The target was a DUF1883 domain-containing protein from Propionispira.

Target sequence: MNFIKYDLGPVAGGNKVRVTLDIQANVMLMDRMNFSLYNDSLAFKYFGGYYKNSPVTIDVPDTDHWYVIIDLGGAAGPVKTTCSVIS

Starting nanobody (VHH) binder, numbered sequentially like the target: QVQLQESGGGLVQAGGSLRLSCAASGSDIDEYDMGWYRQAPGKEREFVAGITPFGRSYYADSVKGRFTISRDNDTVYLQMNSLKPEDTAVYYCAAVREFRGVDESGWDYWGQGTQVTVSS

Predicted starting complex, target first:
Amino acid sequence: MNFIKYDLGPVAGGNKVRVTLDIQANVMLMDRMNFSLYNDSLAFKYFGGYYKNSPVTIDVPDTDHWYVIIDLGGAAGPVKTTCSVIS
Amino acid sequence: QVQLQESGGGLVQAGGSLRLSCAASGSDIDEYDMGWYRQAPGKEREFVAGITPFGRSYYADSVKGRFTISRDNDTVYLQMNSLKPEDTAVYYCAAVREFRGVDESGWDYWGQGTQVTVSS
């Protein structure tokens, strides 16, 4: 599976995640448990969706250990992304 | 607005296979998460399978390894293999633009359902 992973570690609820992209992507914010379910192709929960434009901002709903997964749908070539936590 | 129409249900012997289709209409349907739910008589509607806009599939534990979800432009499919009598249910297609998990309330659009009956 081809995706970019950002391990954000502990993030307090109420903060936001800011992602920059140079192509469209499925941007997914998920906690540690749901990242494990995602890896096993089981029912999981994520926040986000399909985005054509940058930057993308996603609210962090709870204090937890968070990941951002960026799925490019098998797009070829170099892709530039950034991901940061903002308040 | 998104409209969803399921087809492909029917009667099949245990161990058999069926392929369900969900025709979706609406702007930018390829940007939606799509999914399948089912409801057996006397039970609550339960998640079966989902697929992200870029084709990442995810499954209820009870169907993983037997069912395969896929998508093609405006159509979503559910290939059901090794069917069991317990799979008997009305199967519903669902769609959402901003995914919120597999709870029923996380989906904004629903089809009318198609009946699948698996006989022993």
């Amino acid at each position: 599976m081809n995706f970019i992973k950002y391990d954000l570690g502990p993030v307090a609820g109420g903060n936001k995640v800011r992602v920059t992209l140079d192509i469209q992507a499925n941007v997914m914010l998920m906690d540690r448990m749901n990242f494990s379910l995602y890896n096993d192709s089981l029912a999981f929960k994520y926040f986000g969706g399909y985005y054509k434009n940058s930057p993308v901002t996603i609210d962090v709903p709870d204090t937890d250990h968070w990941y951002v997964i960026i799925d490019l749908g098998g797009a070829a070539g170099p892709v530039k992304t950034t991901c940061s936590v903002i308040s | 607005q998104v409209q969803l129409q399921e087809s492909g249900g029917g009667l099949v012997q245990a161990g058999g296979s069926l392929r369900l289709s969900c025709a979706a209409s609406g702007s930018d349907i390829d940007e939606y998460d799509m999914g399948w739910y089912r409801q057996a008589p006397g039970k609550e509607r339960e998640f079966v399978a989902g697929i992200t806009p870029f084709g990442r599939s995810y499954y209820a534990d009870s169907v993983k390894g037997r069912f395969t979800i896929s998508r093609d432009n405006d159509t979503v499919y559910l290939q059901m293999n090794s069917l069991k009598p317990e799979d008997t249910a009305v199967y519903y297609c669902a769609a959402v633009r901003e995914f919120r998990g597999v709870d029923e309330s996380g989906w904004d659009y629903w089809g009318q359902g198609t009946q699948v009956t698996v006989s022993s």

All structures and binding effects described here were computed rather than measured, and the predictions may be mistaken.

Should the binder carry D33E in CDR1, its affinity was predicted to hold steady relative to the starting design, the initial baseline. D33 formed a hydrogen bond with target Y46. The longer glutamate kept that bond and also lay against the tyrosine, while binder Y58 gained contact with target S41. Either carboxylate evidently served as a partner for Y46, and the baseline was unchanged.

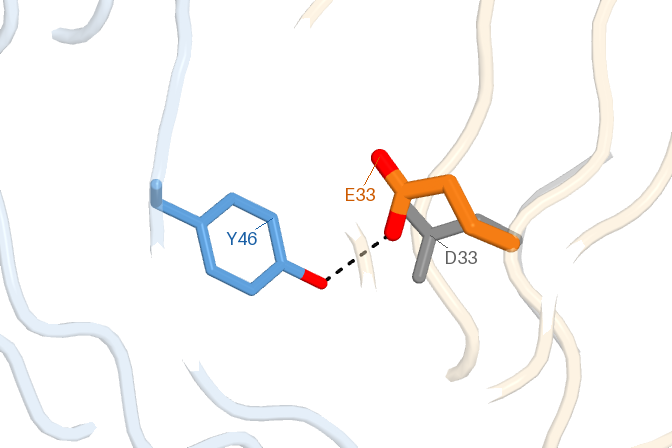
D33E beside target Y46, with the old side chain in gray, the new one in orange and target residues in blue. Each close-up shows one of several predicted models, with close polar atoms joined by dashes; the text goes by what most predictions agree on, which may be fewer bonds.

The E31M/P53L/R56Y variant was predicted to lose much of its affinity and was discarded. In the baseline, binder E31 formed a salt bridge with target K52, and both E31 and P53 rested on target Y50. Binder R56, in CDR2, contacted target M1 and Y38 and hydrogen-bonded to the Y38 backbone. The candidate could not be placed reliably on the target, so its contacts were unknown and no single mutation could be blamed.

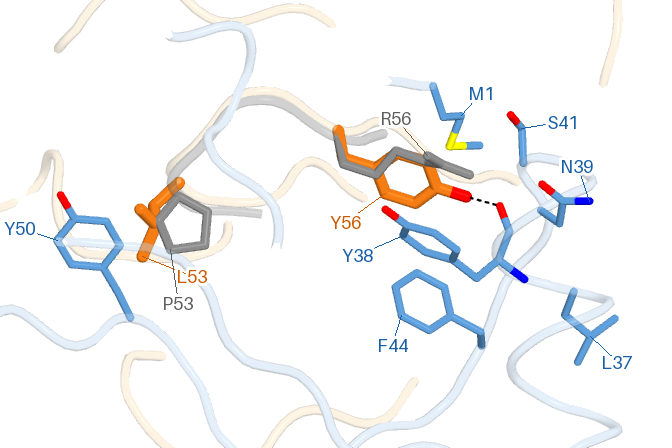
R56Y and P53L, with target residues including M1, Y38, F44 and Y50.

Versus the baseline, the V96G variant was predicted to be the stronger binder. Neither valine nor glycine at this CDR3 position made sustained contact with the target. Elsewhere, binder R56 lost its hydrogen bond to the target Y38 backbone and gained a salt bridge with target D71. Glycine may have let the loop settle differently, but the contacts did not establish a cause. V96G was carried into the baseline.

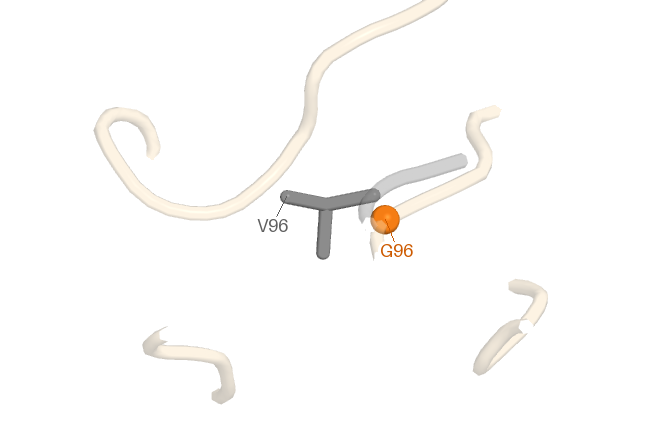
V96G, with no target residue near enough to be drawn.

R56H, compared with this baseline, was predicted to enhance affinity. The arginine had touched target M1 and Y38, hydrogen-bonded to Y38 and paired with D71. Histidine gave up the salt bridge, but bonded to the Y38 backbone and packed against both Y38 and F44. A compact, polar ring plausibly suited these aromatic neighbors better than a long, flexible cation. The baseline now carried V96G and R56H.

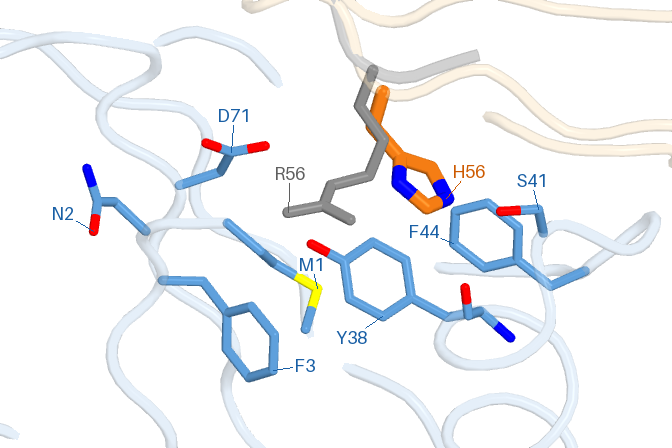
R56H among target residues including M1, Y38, F44 and D71.

With F54L in CDR2, the binder's affinity was expected to stay level. F54 lay against target Q24, A25, N26, Y50, L72 and G73. Leucine covered the same patch apart from Q24, and its backbone formed a hydrogen bond with N26. Binder E31 also packed against target K52. The site appeared to accept an aliphatic side chain as readily as an aromatic one, and the baseline kept F54.

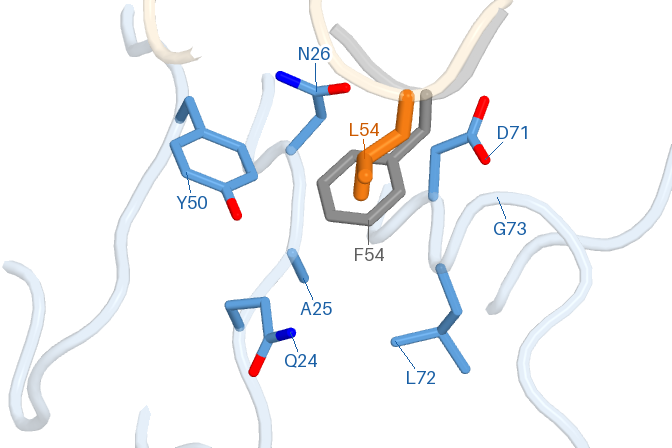
F54L with target Q24, A25, N26, Y50, D71, L72 and G73.

The S57A variant kept its predicted affinity. Serine and alanine at this CDR2 position both only grazed target S41, suggesting that the binder's hydroxyl group contributed little. The mutation was not adopted.

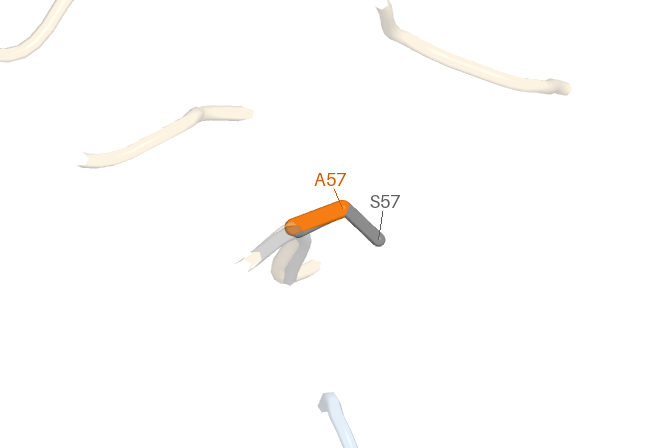
S57A, with no target residue within drawing range.

Against the baseline, the T52S/Y59K/R100Y variant was expected to be the weaker binder. In CDR2, T52 had only brushed target N26 and D71, whereas serine hydrogen-bonded to D71. K59 kept the main-chain hydrogen bonds that Y59 made with target S41 and A43. In CDR3, R100 had packed against target Y46 and paired with its backbone, but tyrosine merely skimmed target F47.

Other contacts shifted too. Binder D33 switched its hydrogen bond from target Y46 to N26, and binder H56 lost both the Y38 backbone bond and its contact with F44. New contacts from binder F54 to target D71 and from binder R97 to the target Y50 backbone apparently did not compensate. The individual effects could not be separated, and the candidate was dropped.

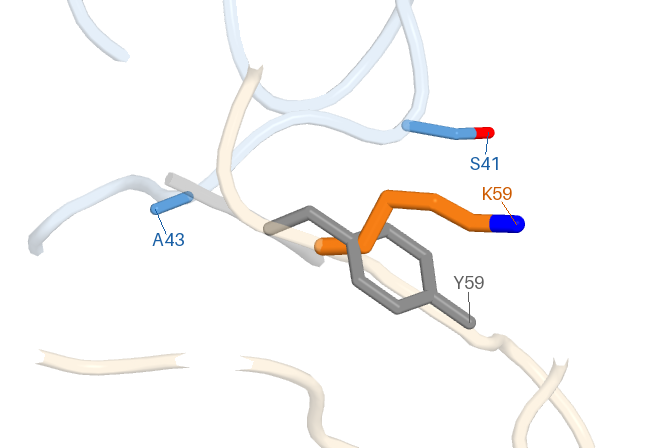
Y59K beside target S41 and A43.

S57K, compared with the baseline, was predicted to preserve affinity. Like serine, lysine made only marginal contact with target S41, although binder F54 gained contact with target D71. Tolerance of both alanine and a long, charged residue suggested that this side chain lay largely outside the interface. S57 was retained.

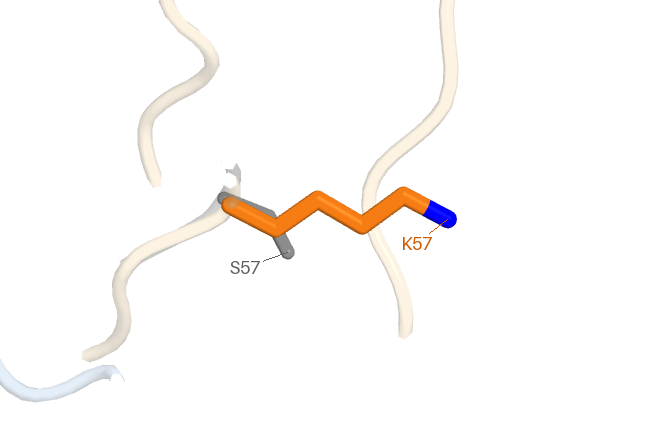
S57K, with no target residue close enough to appear.

Should the binder carry Y58R in CDR2, its affinity was predicted to fall sharply. Y58 packed against target F44, and the arginine variant yielded no dependable model of the complex. Replacing an aromatic ring with a flexible, charged side chain probably removed important packing at this hydrophobic spot, though the new arrangement could not be inspected. Y58 stayed in the baseline.

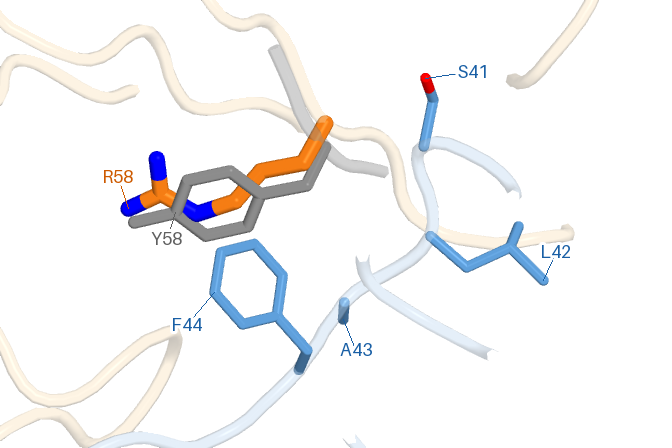
Y58R with target S41, L42, A43 and F44.

The H56S/S57T/R100Y variant suffered a large loss of predicted affinity and was set aside. Binder S56 hydrogen-bonded to target D71 in place of the histidine's contacts with Y38 and F44. T57 remained at the fringe of target S41, while Y100 lay on target F47 instead of engaging Y46. Binder E31 gained packing against target K52. Loss of the histidine contacts was a plausible contributor, but this candidate did not isolate it.

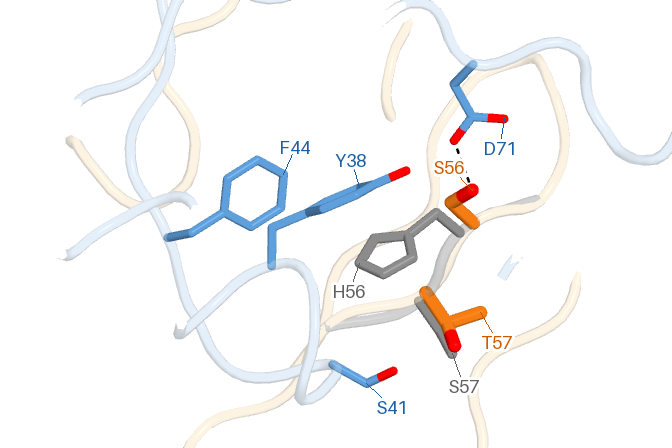
H56S and S57T with target Y38, S41, F44 and D71.

Relative to the baseline, the T52V variant was predicted to bind more weakly. Valine packed against target N26, which threonine had only brushed, while binder F54 lost contact with target Q24, A25 and N26. New contacts appeared from binder E31, P53 and R100 to target K52, N26 and F47, respectively. Since valine resembles threonine in shape but lacks its hydroxyl, a nonpolar group beside N26 and D71 may have been unfavorable and unsettled F54. T52 was kept.

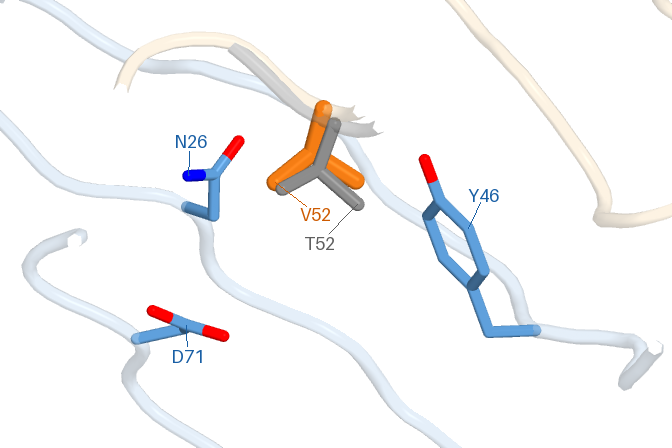
T52V with target N26, Y46 and D71.

H56T was predicted to reduce affinity compared with the baseline. Threonine hydrogen-bonded to target D71, but made neither the Y38 backbone bond nor the packing against Y38 and F44. Binder E31, R100 and V102 gained contacts with target K52, F47 and K45, respectively. These apparently did not make up for the missing ring, and the mutation was rejected.

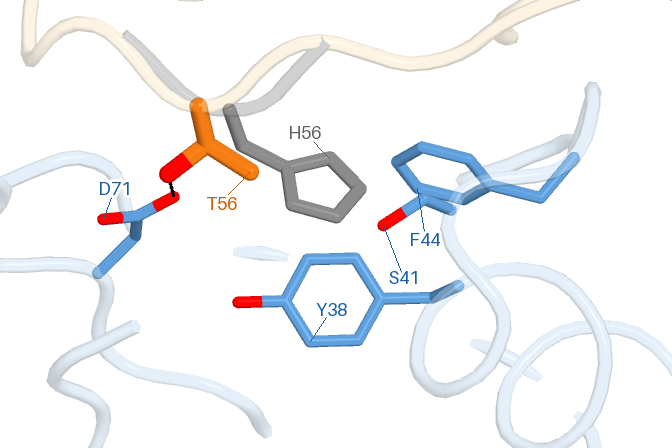
H56T with target Y38, S41, F44 and D71.

With H56N, the binder's affinity was expected to drop steeply. Asparagine can mimic some of histidine's hydrogen bonding, but here it bonded to target D71 and left Y38 and F44 unengaged. Binder E31 again packed against target K52. Polarity alone seemed insufficient, although the contacts did not explain why asparagine fared worse than threonine. The baseline kept H56.

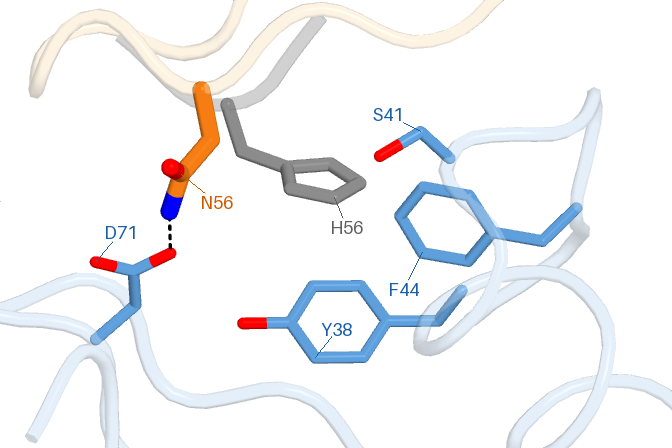
H56N with target Y38, S41, F44 and D71.

The R100Y variant retained its predicted affinity. Tyrosine exchanged the arginine's packing and main-chain hydrogen bonding with target Y46 for packing against target F47, apparently an even trade. This mutation alone therefore did not account for the losses of the earlier candidates that contained it. It was not carried forward.

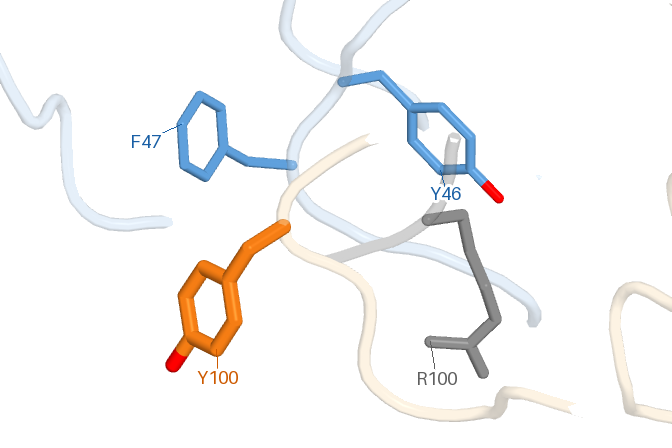
R100Y with target Y46 and F47, the old binder superimposed on the new pose.

Versus the baseline, the H56D variant was modelled as the weaker binder. Aspartate hydrogen-bonded to target Y38, but lost the ring's packing against Y38 and F44 and placed a negative charge near target D71. Binder F54 gained contact with D71 and lost it with target Q24. Lost packing and charge repulsion may both have contributed, and the baseline stood.

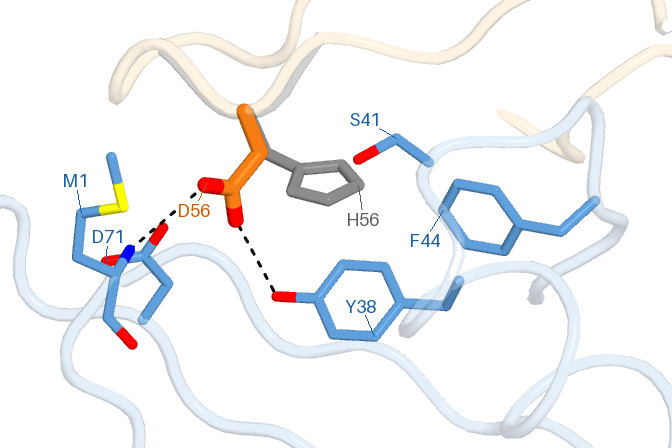
H56D with target M1, Y38, S41, F44 and D71.

D33N/F99I/V102I, compared with the baseline, was predicted to reduce affinity greatly. Binder N33 preserved the hydrogen bond to target Y46. In CDR3, F99 had rested on target F47, whereas isoleucine lay against Y46 and paired with the G48 backbone. V102 had packed against target A43 and made main-chain hydrogen bonds with F44, but the larger isoleucine only grazed A43, F44 and K45.

Binder H56 also lost contact with target F44, while binder T52 and F54 engaged target D71 and binder E31 packed against target K52. Loosening around A43 and F44 offered a possible explanation, but no mutation was tested separately. None was adopted.

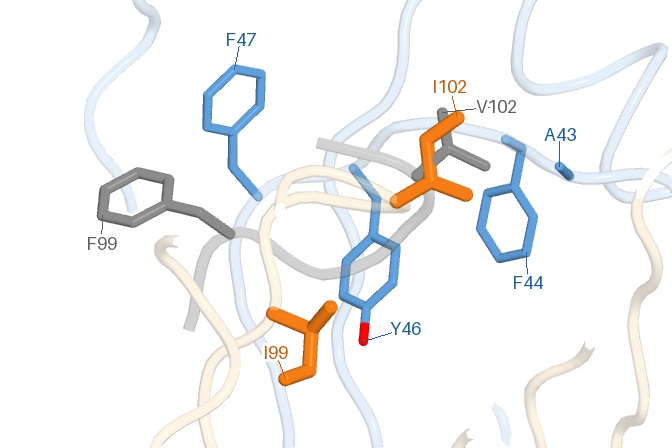
F99I and V102I with target A43, F44, Y46 and F47.

Should the binder carry H56S alone, its affinity was predicted to fall. Serine touched target M1 and hydrogen-bonded to D71, again at the expense of Y38 and F44. Binder T52 also bonded to D71, E31 packed against target K52, and F54 lost target G73. The decline was smaller than for H56S/S57T/R100Y, suggesting that H56S explained only part of that result. Histidine was retained.

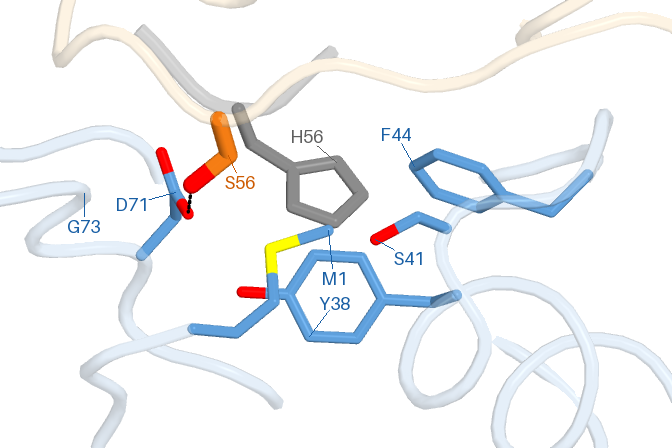
H56S with target M1, Y38, S41, F44, D71 and G73.

The H56I variant lost a great deal of predicted affinity and was discarded. Isoleucine lay against target M1 and D71 rather than Y38 and F44, and binder E31 once more packed against target K52. Hydrophobic bulk thus seemed no substitute for a flat ring able to hydrogen-bond, particularly when it sat beside a carboxylate.

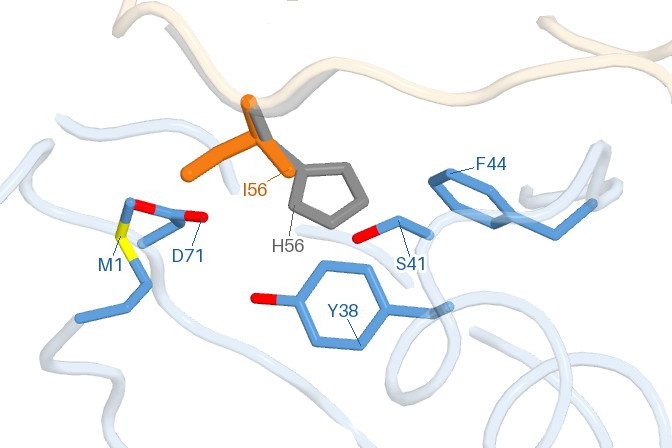
H56I with target M1, Y38, S41, F44 and D71.

Against the baseline, the P53S/F54L/R100F variant was predicted to be the stronger binder. S53 kept the proline's contact with target Y50 and added a hydrogen bond to target N26. L54 packed against target A25, N26, Y50 and L72, giving up Q24 and G73, and its backbone bonded to N26, as did binder T52. F100 lay on target F47, replacing the arginine's contacts with Y46.

F54L alone and the similar R100Y had been neutral, so the polar network around N26 was a reasonable explanation for the gain. However, neither P53S nor R100F was tested alone. All three mutations were carried forward.

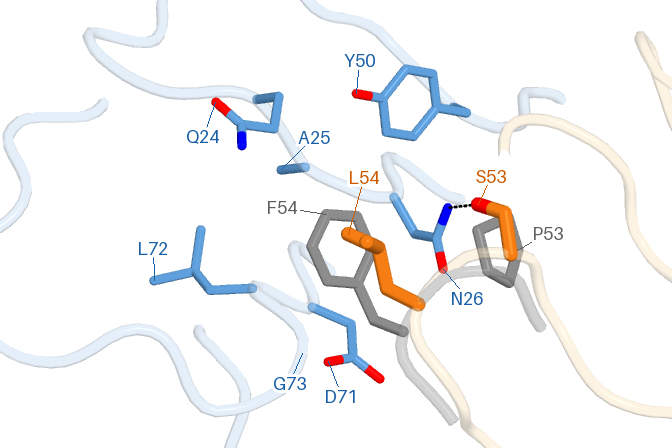
F54L and P53S with target residues including A25, N26, Y50 and L72.

This candidate was the best overall, combining P53S, F54L, R56H, V96G and R100F. It was predicted to bind far more strongly than the starting design, and its interface was modelled with confidence.

Final binder sequence: QVQLQESGGGLVQAGGSLRLSCAASGSDIDEYDMGWYRQAPGKEREFVAGITSLGHSYYADSVKGRFTISRDNDTVYLQMNSLKPEDTAVYYCAAGREFFGVDESGWDYWGQGTQVTVSS

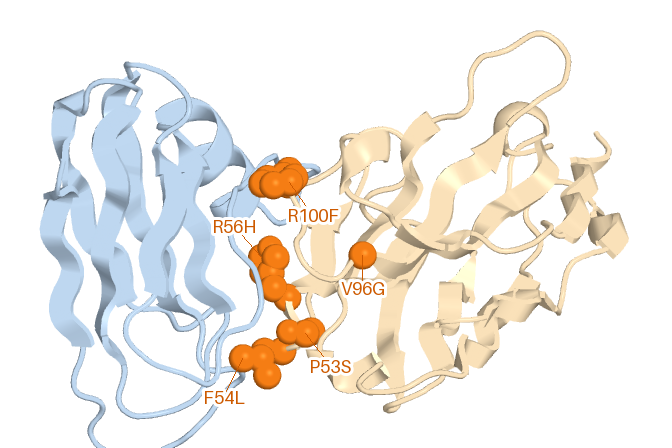
The final complex, with the target in pale blue, the binder in pale orange and side chains differing from the start as orange spheres.

Overall, the predictions favored a binder whose CDR2 met the target's aromatic residues with rings and its N26 with hydrogen bonds. Histidine was the preferred residue at binder position 56, where it packed against target Y38 and F44 and bonded to the Y38 backbone, with Y58 also resting on F44. Small polar residues at binder positions 52 and 53 engaged target N26, and either leucine or phenylalanine at 54 covered the patch around target A25, Y50 and L72. Glycine was favored over valine at binder position 96, probably indirectly.

In the final model, binder F99, F100 and V102 packed against target Y46, F47 and A43, respectively, with framework F47 of the binder also on A43. The binder's Y59 backbone paired with target S41 and A43, and its K64 lay along target D40 to L42. Acidic binder residues supplied further links, from E31 to target K52, D103 to target K45, and D33 to target Y46, where glutamate served equally. Binder position 57 tolerated alanine or lysine.

The predictions argued against arginine at binder position 58, valine at 52, and serine, threonine, asparagine, aspartate or isoleucine at 56. In particular, contact with target D71 did not compensate for giving up Y38 and F44.